# Editing a nanobody against a Chitinophaga acetyltransferase

Our target was a GNAT acetyltransferase domain-containing protein from Chitinophaga, of which this sequence may be one domain. The site combined a hydrophobic patch, built from helices and strands, with flanking loops that carried basic side chains.

Here is the target: MKVLFETARLQVRTLAATDDAFILELLNTPSWLQYIGDRQIRTLADAQRYIMNNLLRLYAEQGYGAWVAVLKETGNAIGICGLFKRKYLDQPDIGFAFLPQAEGLGYGYEAATGTVEYSRQNFPFPACLPLHSQIITALYVC

And the starting nanobody: QVQLVESGGGLVQVGGSLRLSCVVSGSISDDYDIGWYRQAPGKRREMVADIVLGLFAFYAGSVKGRFTISRDNAKKTSYLQMNNVKPEDTGVYYCRLDGTDDYWGQGTQVTVSS

In silico complex, binder last:
């Protein structure tokens, strides 16, 4: 578990297997099931396997992936943000998704802005990074 | 063997709305992502909306705020809700199932008229 950067209210860090309860909650919200999908993640063990097999491996493969947004005030994970390669783009895409109770407070925009700045400092500069989630956060347009 | 069948295309007026459906059938695992692509006459096929890593939806800049991907998991169906359509949205819309090999539907025509 490694802290990557901080914003005014958020600490963004790598995912760990101990984020199982948070991932289980996020992937089972009604909005998630309706707009993203249903990965049949029903138990903490399911969530741990999904983290290990699908999310953590990206760090070794490409040096980035899905990161956790932690609210500094509470120490609680409230969302995910990060970068990933797409077959059809020369640059990585940015994405984020937040728990319903974290919506409407500007966290999505704050996390996306920090992710762009972190990316410029640590990877080749992208010309533009479009927002990739409409489920639980404010729209960010480049 | 996996099959994808798109439906719901047709003629729609500028500013109107249309909902496309993609039904997935056959022997498939539960952990799949569906995306939507389109091809206008004389253009390359382009991404419209895609689900990545089962974590978030990606939209092309040209449709962001107007189109929404969703799904009904019990029906194994993905939807593309197209609102406030524009002439440049005209084309054949395809769904794609992301996996080890990509699977594509045959497409459904959308024609936006003024």
């Amino acid at each position: 578990m490694k802290v990557l950067f901080e914003t005014a209210r958020l600490q963004v860090r790598t995912l760990a297997a101990t984020d199982d309860a948070f991932i289980l909650e996020l992937l089972n919200t009604p909005s998630w099931l309706q707009y993203i999908g249903d990965r049949q993640i029903r138990t903490l063990a399911d969530a741990q396997r999904y983290i290990m097999n699908n999310l953590l491996r990206l760090y070794a493969e490409q040096g980035y992936g899905a990161w956790v947004a932690v609210l500094k005030e509470t120490g609680n994970a409230i969302g995910i943000c990060g970068l990933f390669k797409r077959k059809y783009l020369d640059q990585p895409d940015i994405g984020f998704a937040f728990l319903p109770q974290a919506e409407g407070l500007g966290y999505g925009y704050e996390a996306a802005t920090g992710t762009v700045e972190y990316s410029r400092q640590n990877f080749p500069f992208p010309a533009c990074l479009p927002l990739h989630s409409q489920i639980i956060t404010a729209l960010y347009v480049c | 063997q996996v099959q994808l069948v798109e439906s719901g295309g047709g003629l729609v007026q500028v500013g109107g709305s249309l909902r496309l459906s993609c039904v997935v059938s056959g022997s498939i695992s539960d952990d799949y992502d569906i995306g939507w692509y389109r091809q206008a006459p004389g253009k390359r096929r382009e991404m419209v909306a895609d689900i990545v890593l089962g974590l978030f939806a990606f939209y092309a800049g040209s449709v962001k705020g107007r189109f929404t991907i969703s799904r009904d998991n019990a029906k194994k169906t993905s939807y593309l809700q197209m609102n406030n359509v524009k002439p440049e949205d005209t084309g054949v819309y395809y769904c794609r199932l992301d996996g080890t090999d990509d699977y594509w539907g045959q497409g459904t025509q959308v024609t936006v008229s003024s």

Numbering runs sequentially along each chain, not by an antibody scheme. Every structure and binding effect came from computation, and none was measured.

At the start, the binder's CDR2 lay across the hydrophobic patch, while its aspartates paired with target Arg39, Arg86 and Lys87. Each round edited the best design so far, which I'll call the incumbent.

## Round 1: G54Y, F58V, Y59W

With G54Y, F58V and Y59W, predicted affinity fell sharply. In CDR2, the Gly54 backbone had hydrogen-bonded to target Trp32, Phe58 had rested against target Asp93, and Tyr59 had no steady partner. The variant could not be placed reliably, so added bulk and lost packing were only possible causes.

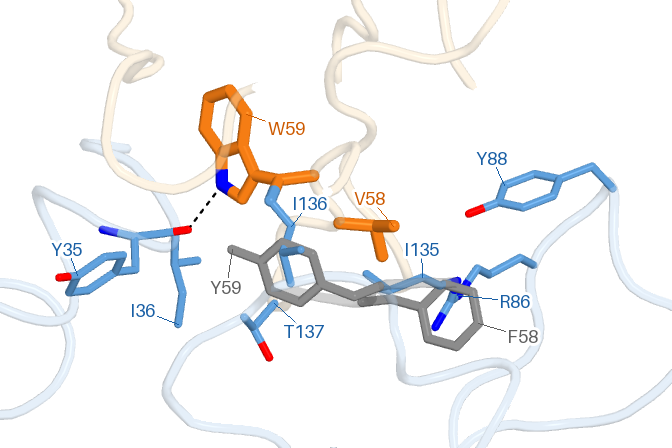
F58V and Y59W, with old side chains gray, new ones orange, and target residues including Tyr35, Arg86 and Tyr88 blue. Throughout, dashed lines are the polar contacts of just the one model drawn; only those that persist from model to model count as bonds in the text.

## Round 2: L53Y, R96M

L53Y with R96M ranked level with the incumbent, which stayed. In CDR2, Tyr53 kept leucine's contacts with target Tyr50 and Leu58 and added Phe84. In CDR3, methionine removed a positive charge beside target Lys87. These apparent gains brought no net benefit, perhaps because binder Asn73 lost its packing against target Asp38.

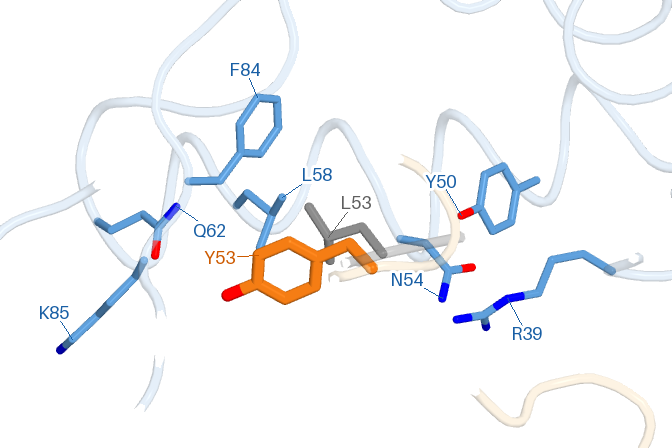
L53Y with target Tyr50, Leu58 and Phe84.

## Round 3: D30T, D31G, I51L

D30T, D31G and I51L made a far poorer predicted binder. The two CDR1 aspartates had touched target Gln40 and Arg39, and CDR2's Ile51 had leaned on target Ile36. Glycine may have loosened the loop, or leucine fitted differently, but there was no dependable structure to tell us.

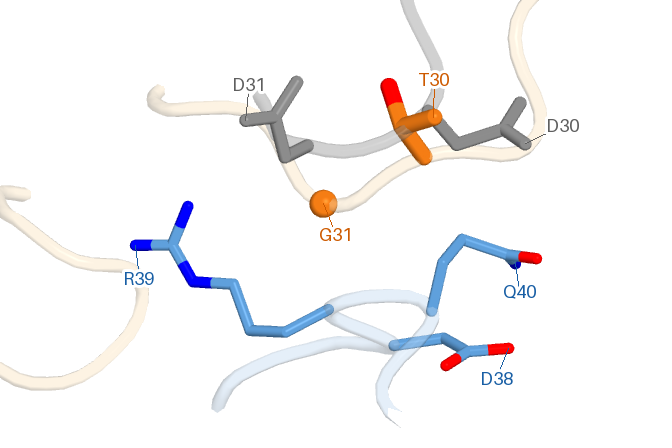
D30T and D31G with target Asp38, Arg39 and Gln40.

## Round 4: I51R, V52L

The CDR2 pair I51R and V52L scored far below the incumbent. Binder Ile51 and Val52 had sat against target Ile36 and Arg86, respectively. The new geometry was uncertain, though placing a charge against a hydrophobic isoleucine would plausibly be costly.

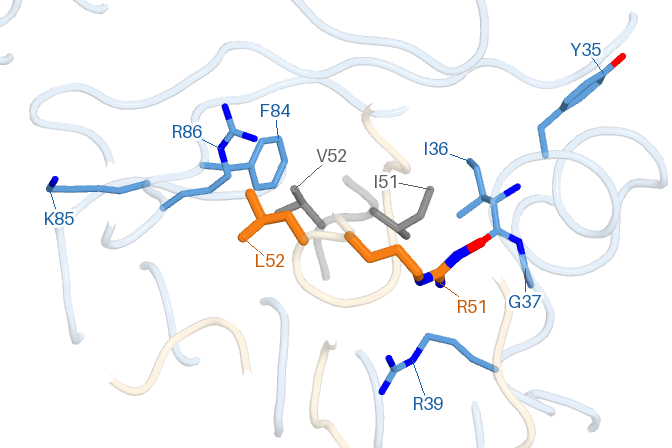
I51R and V52L with target Ile36, Phe84 and Arg86.

## Round 5: V52R, G54F, A57G

After V52R, G54F and A57G, the design ranked far lower, with no trustworthy placement. Arginine replaced the CDR2 valine beside target Arg86, suggesting repulsion. But the binder also gained a ring near target Trp32 and lost a methyl that had grazed Ile36, so I cannot single out one edit.

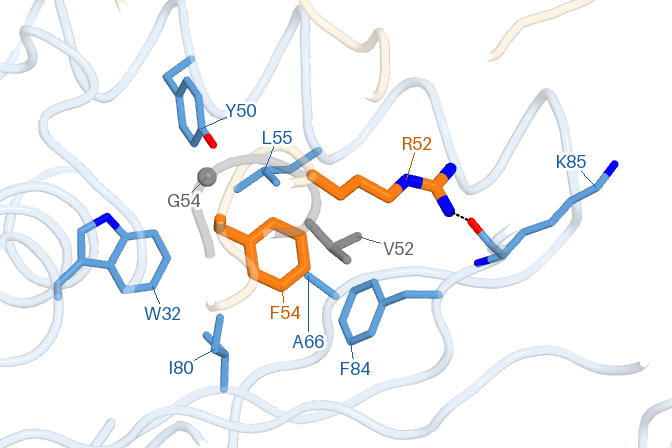
G54F and V52R with target Trp32, Tyr50 and Phe84.

## Round 6: D30N, D33S

D30N and D33S gave what was expected to be a weaker binder. In CDR1, Asp30 had touched target Gln40 and Asp33 had formed a salt bridge with target Arg39. The new contacts were unresolved, but removing two acids may have reduced attraction to that loop.

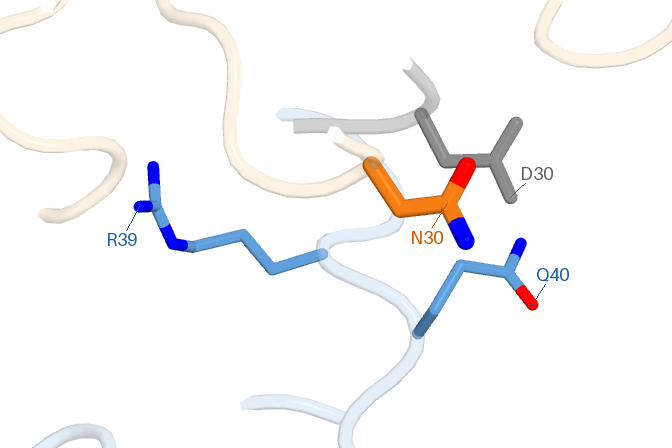
D30N with target Arg39 and Gln40.

## Round 7: A57I, F58K, T100Q

With A57I, F58K and T100Q, predicted affinity rose, and all three were carried forward. In CDR2, Ile57 packed against target Tyr35 and Ile36, where alanine had hardly reached. Binder Lys58 added a salt bridge to the existing contact with target Asp93 and lay along Phe84 and Tyr88; lysine offers both a hydrocarbon stem and a charged tip. CDR3 position 100 had no steady contact before or after, so the CDR2 edits seemed the likelier contributors.

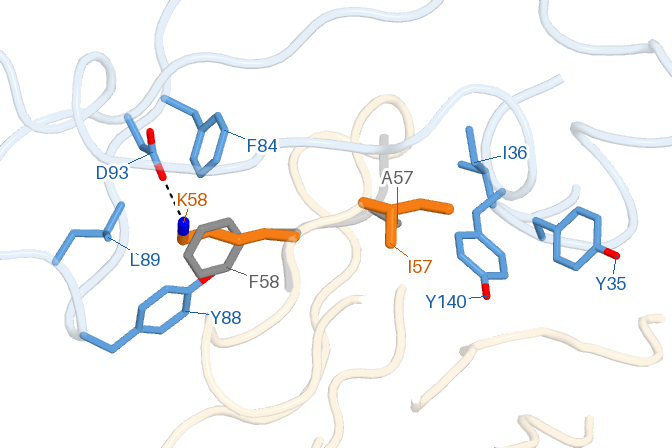
F58K and A57I with target Tyr35, Ile36 and Asp93.

## Round 8: D50G, K58R

D50G and K58R left predicted affinity essentially unchanged and were not kept. In CDR2, Arg58 preserved the bridge to target Asp93, while Gly50 gave up target Arg86 and Tyr88. Binder Asp33 left target Arg39 and took over both partners, which may have compensated.

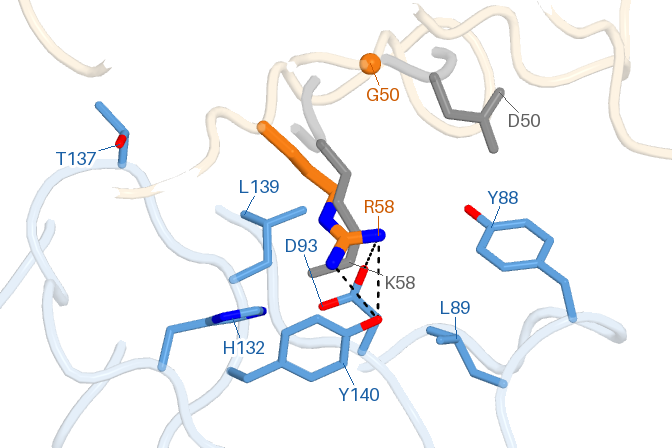
K58R and D50G with target Tyr88, Leu89 and Asp93.

## Round 9: G54E, I57D

The design carrying G54E and I57D ranked far lower and had no reliable pose. Binder Gly54 had only skimmed the target, whereas Ile57 had covered target Tyr35 and Ile36. Burying a carboxylate there could be expensive, although the glutamate may also have mattered.

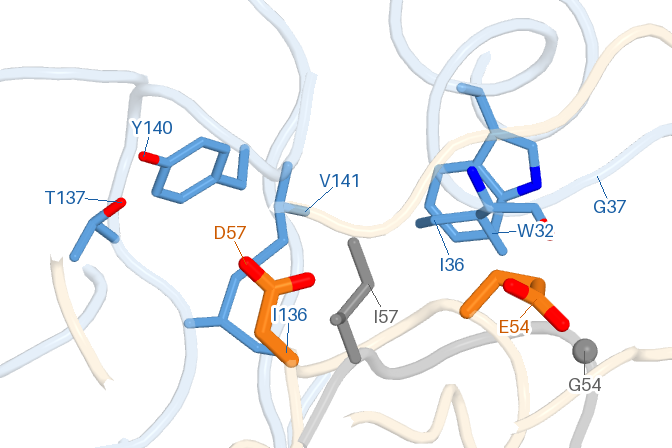
I57D and G54E, overlaid on the earlier pose, with target Trp32, Ile36 and Ile136.

## Round 10: G54L, K58F

Predicted affinity fell steeply with G54L and K58F, and the binding geometry became uncertain. Restoring phenylalanine removed the charge that paired with target Asp93. Since the starting binder had accommodated Phe58, leucine in place of the tiny Gly54 was also a suspect.

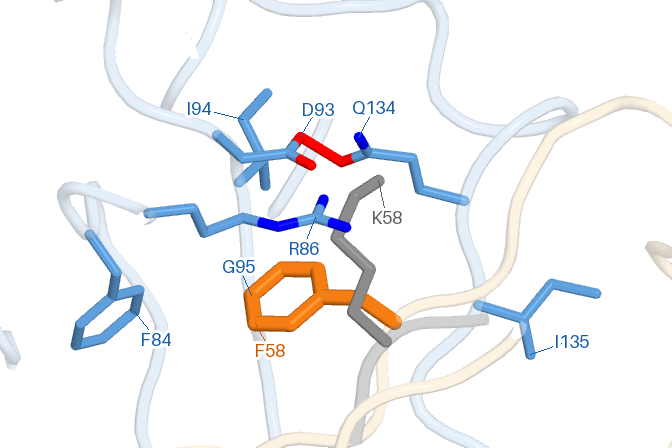
K58F with target Phe84, Arg86 and Asp93.

## Round 11: D31E, D33Y

D31E and D33Y scored about even with the incumbent and were set aside. Within CDR1, the longer Glu31 picked up the salt bridge to target Arg39 that Asp33 had held, while Tyr33 met target Ile36. Binder Met47 and Asp50 lost contact with target Tyr88, so gains and losses may have cancelled.

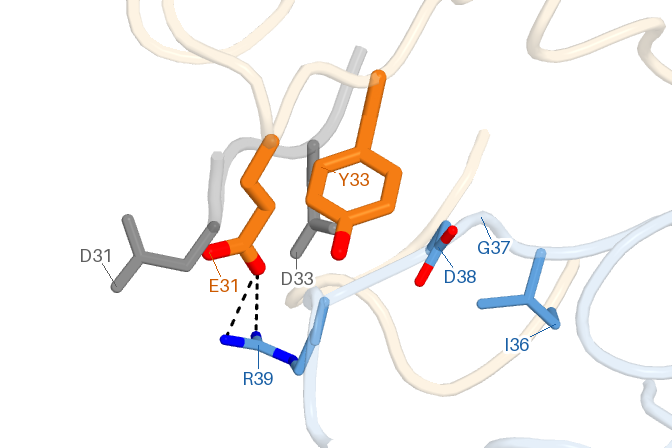
D33Y and D31E with target Ile36 and Arg39.

## Round 12: L53Y, L55R, F56L

A far poorer predicted binder came from L53Y, L55R and F56L, with no credible placement. Binder Leu55 had nestled among target Trp32, Leu55 and Ile80, and binder Phe56 against target Ile80, Phe84, Gly95 and Phe96. L53Y had been tolerated earlier, which pointed toward the charge or the missing ring in this hydrophobic core.

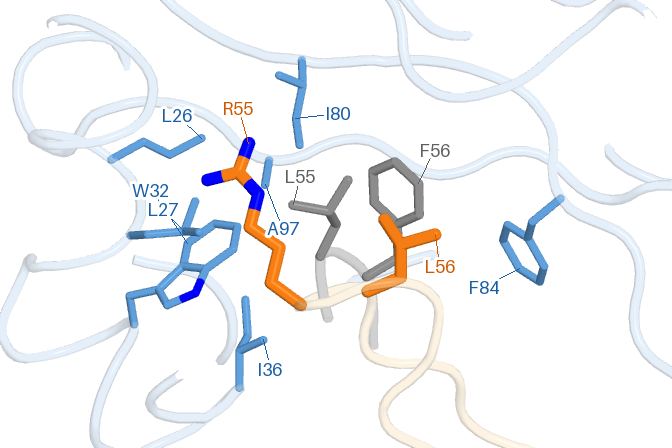
L55R and F56L, overlaid on the earlier pose, with target Trp32, Ile80 and Phe84.

## Round 13: L53I, I57Y

L53I together with I57Y scored far below the incumbent. Binder Leu53 had engaged target Tyr50 and Leu58, and binder Ile57 had met target Tyr35 and Ile36. Branching nearer the backbone or a bulky ring might have spoiled these fits, but the structure was too uncertain to say.

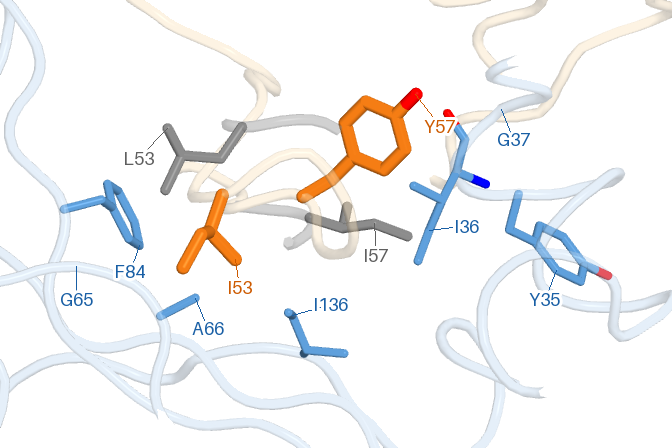
I57Y and L53I, overlaid on the earlier pose, with target Tyr35, Ile36 and Phe84.

## Round 14: V52Y, K58T, D101Y

With V52Y, K58T and D101Y, the nanobody was expected to be a much weaker binder. Its Tyr52 kept valine's packing and hydrogen-bonded to the target's Lys85 backbone, while its Thr58 bonded to target Arg86. However, the salt bridges from Lys58 to target Asp93 and from CDR3's Asp101 to target Lys87 disappeared. Binder Asp98 took over Lys87, leaving the loss of Lys58's contacts as one plausible cause.

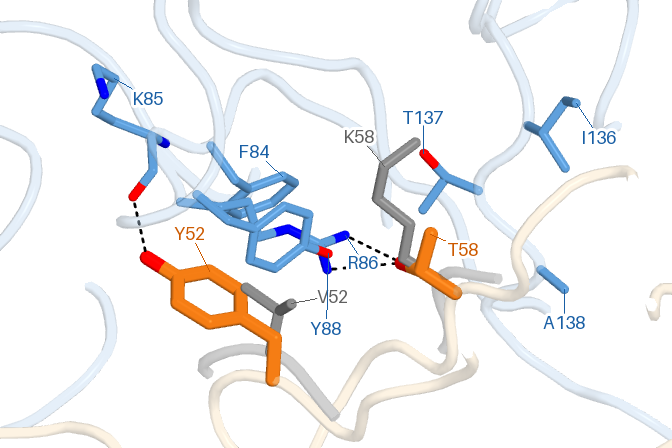
K58T and V52Y with target Phe84, Lys85 and Arg86.

## Round 15: D50F, K58S, D101E

D50F, K58S and D101E ranked far lower, without a dependable pose. The original residues had formed salt bridges with target Arg86, Asp93 and Lys87, respectively. Only the glutamate preserved its charge, and serine, like threonine before it, probably could not stand in for lysine.

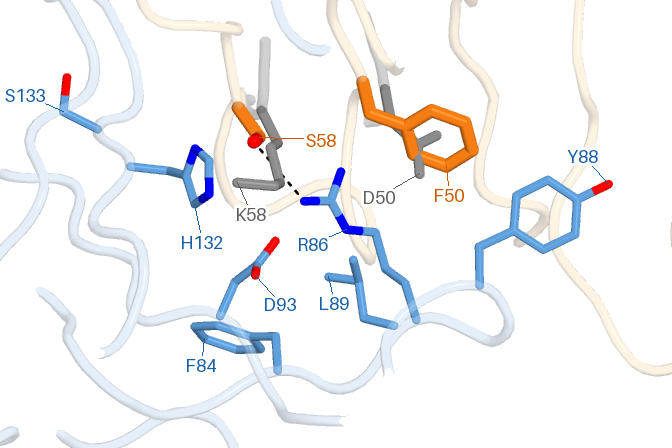
K58S and D50F with target Arg86, Tyr88 and Asp93.

## Round 16: D50Y, G99L

D50Y and G99L produced a better predicted binder, our new incumbent. In CDR2, Tyr50 packed against target Tyr88 but gave up aspartate's polar contacts, and binder Asp33 switched from target Arg39 to Arg86 and Tyr88. That switch had also accompanied glycine in round 8 without a gain, so the ring may have helped. CDR3 position 99 made no steady contact either way, though its effect was not isolated.

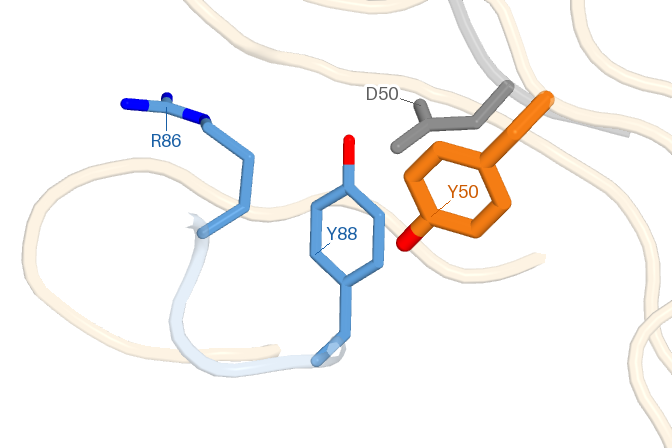
D50Y with target Arg86 and Tyr88.

## Round 17: G54Q, Y59L

G54Q and Y59L scored above the incumbent, and both were kept. In CDR2, Gln54 settled against target Arg39 and Leu59 against target Gln134, where their predecessors had made only glancing contact. The binder's Leu53 backbone also gained a hydrogen bond to Arg39. So glycine was not essential. Neutral, polar glutamine may have suited this spot, or earlier replacements may have suffered from their companion edits.

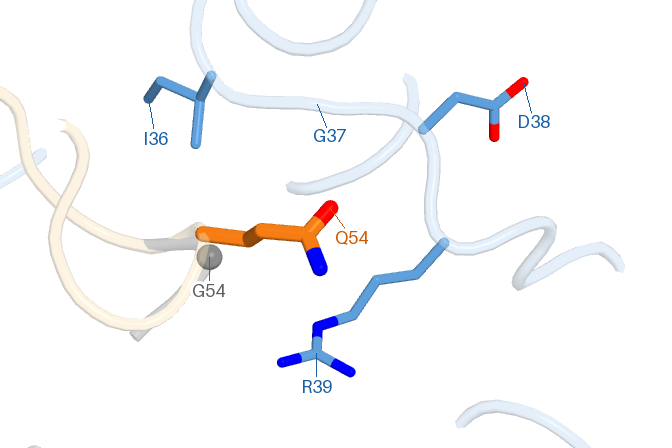
G54Q with target Ile36, Asp38 and Arg39.

## Round 18: F56Y, L99D, D102E

Predicted affinity rose with F56Y, L99D and D102E, and all were retained. In CDR2, Tyr56 still lay against target Phe84 and Gly95, but traded Ile80 and Phe96 for packing and a hydrogen bond with Asp93, a natural partner for its hydroxyl. Neither CDR3 acid made steady contact. The new bond was a plausible explanation, though added negative charge near target Lys87 could also have contributed.

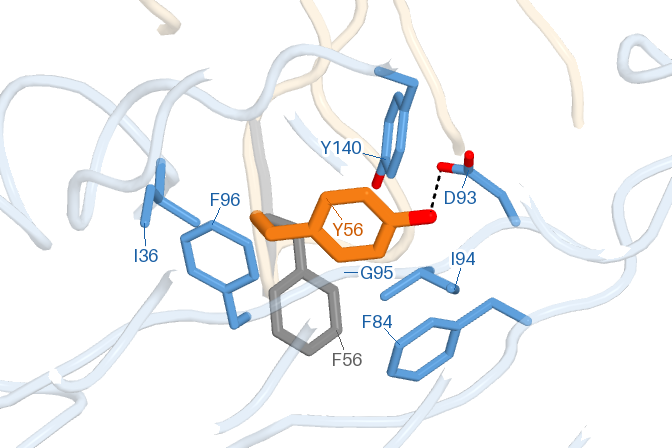
F56Y with target Phe84, Asp93 and Gly95.

## The design and its lessons

Round 18 gave the best design overall, which ranked far higher than the start and had a confidently predicted interface. It carried D50Y, G54Q, F56Y, A57I, F58K, Y59L, G99D, T100Q and D102E.

Here is its sequence: QVQLVESGGGLVQVGGSLRLSCVVSGSISDDYDIGWYRQAPGKRREMVAYIVLQLYIKLAGSVKGRFTISRDNAKKTSYLQMNNVKPEDTGVYYCRLDDQDEYWGQGTQVTVSS

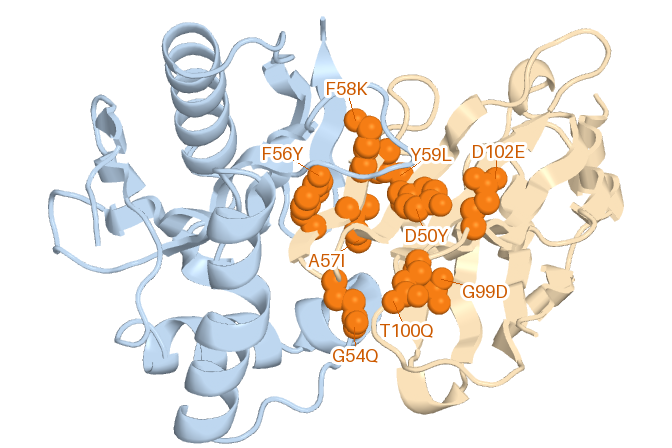
The final complex, with the target pale blue, the binder pale orange and side chains that differ from the start as orange spheres.

So what did this target want? The predictions favored an interface carried by CDR2, with an aliphatic core: binder Ile51 and Ile57 against target Ile36, and binder Leu55 among target Trp32, Leu55, Ile80 and Phe84. Facing target Asp93, they favored tyrosine at binder position 56 and a long, positive side chain at 58, either lysine or apparently arginine.

Around that core, they favored binder Tyr50 against target Tyr88, binder Gln54 against target Arg39, and CDR1 acids within reach of target Arg39 and Arg86. Framework Arg71 and Asn73 added hydrogen bonds to the target's backbone.

The cautions were less certain, because edits always came in groups. The predictions disfavored designs that put charge at binder positions 51, 55 or 57, enlarged Val52, shortened Lys58 to serine or threonine, or stripped pairs of acids from CDR1.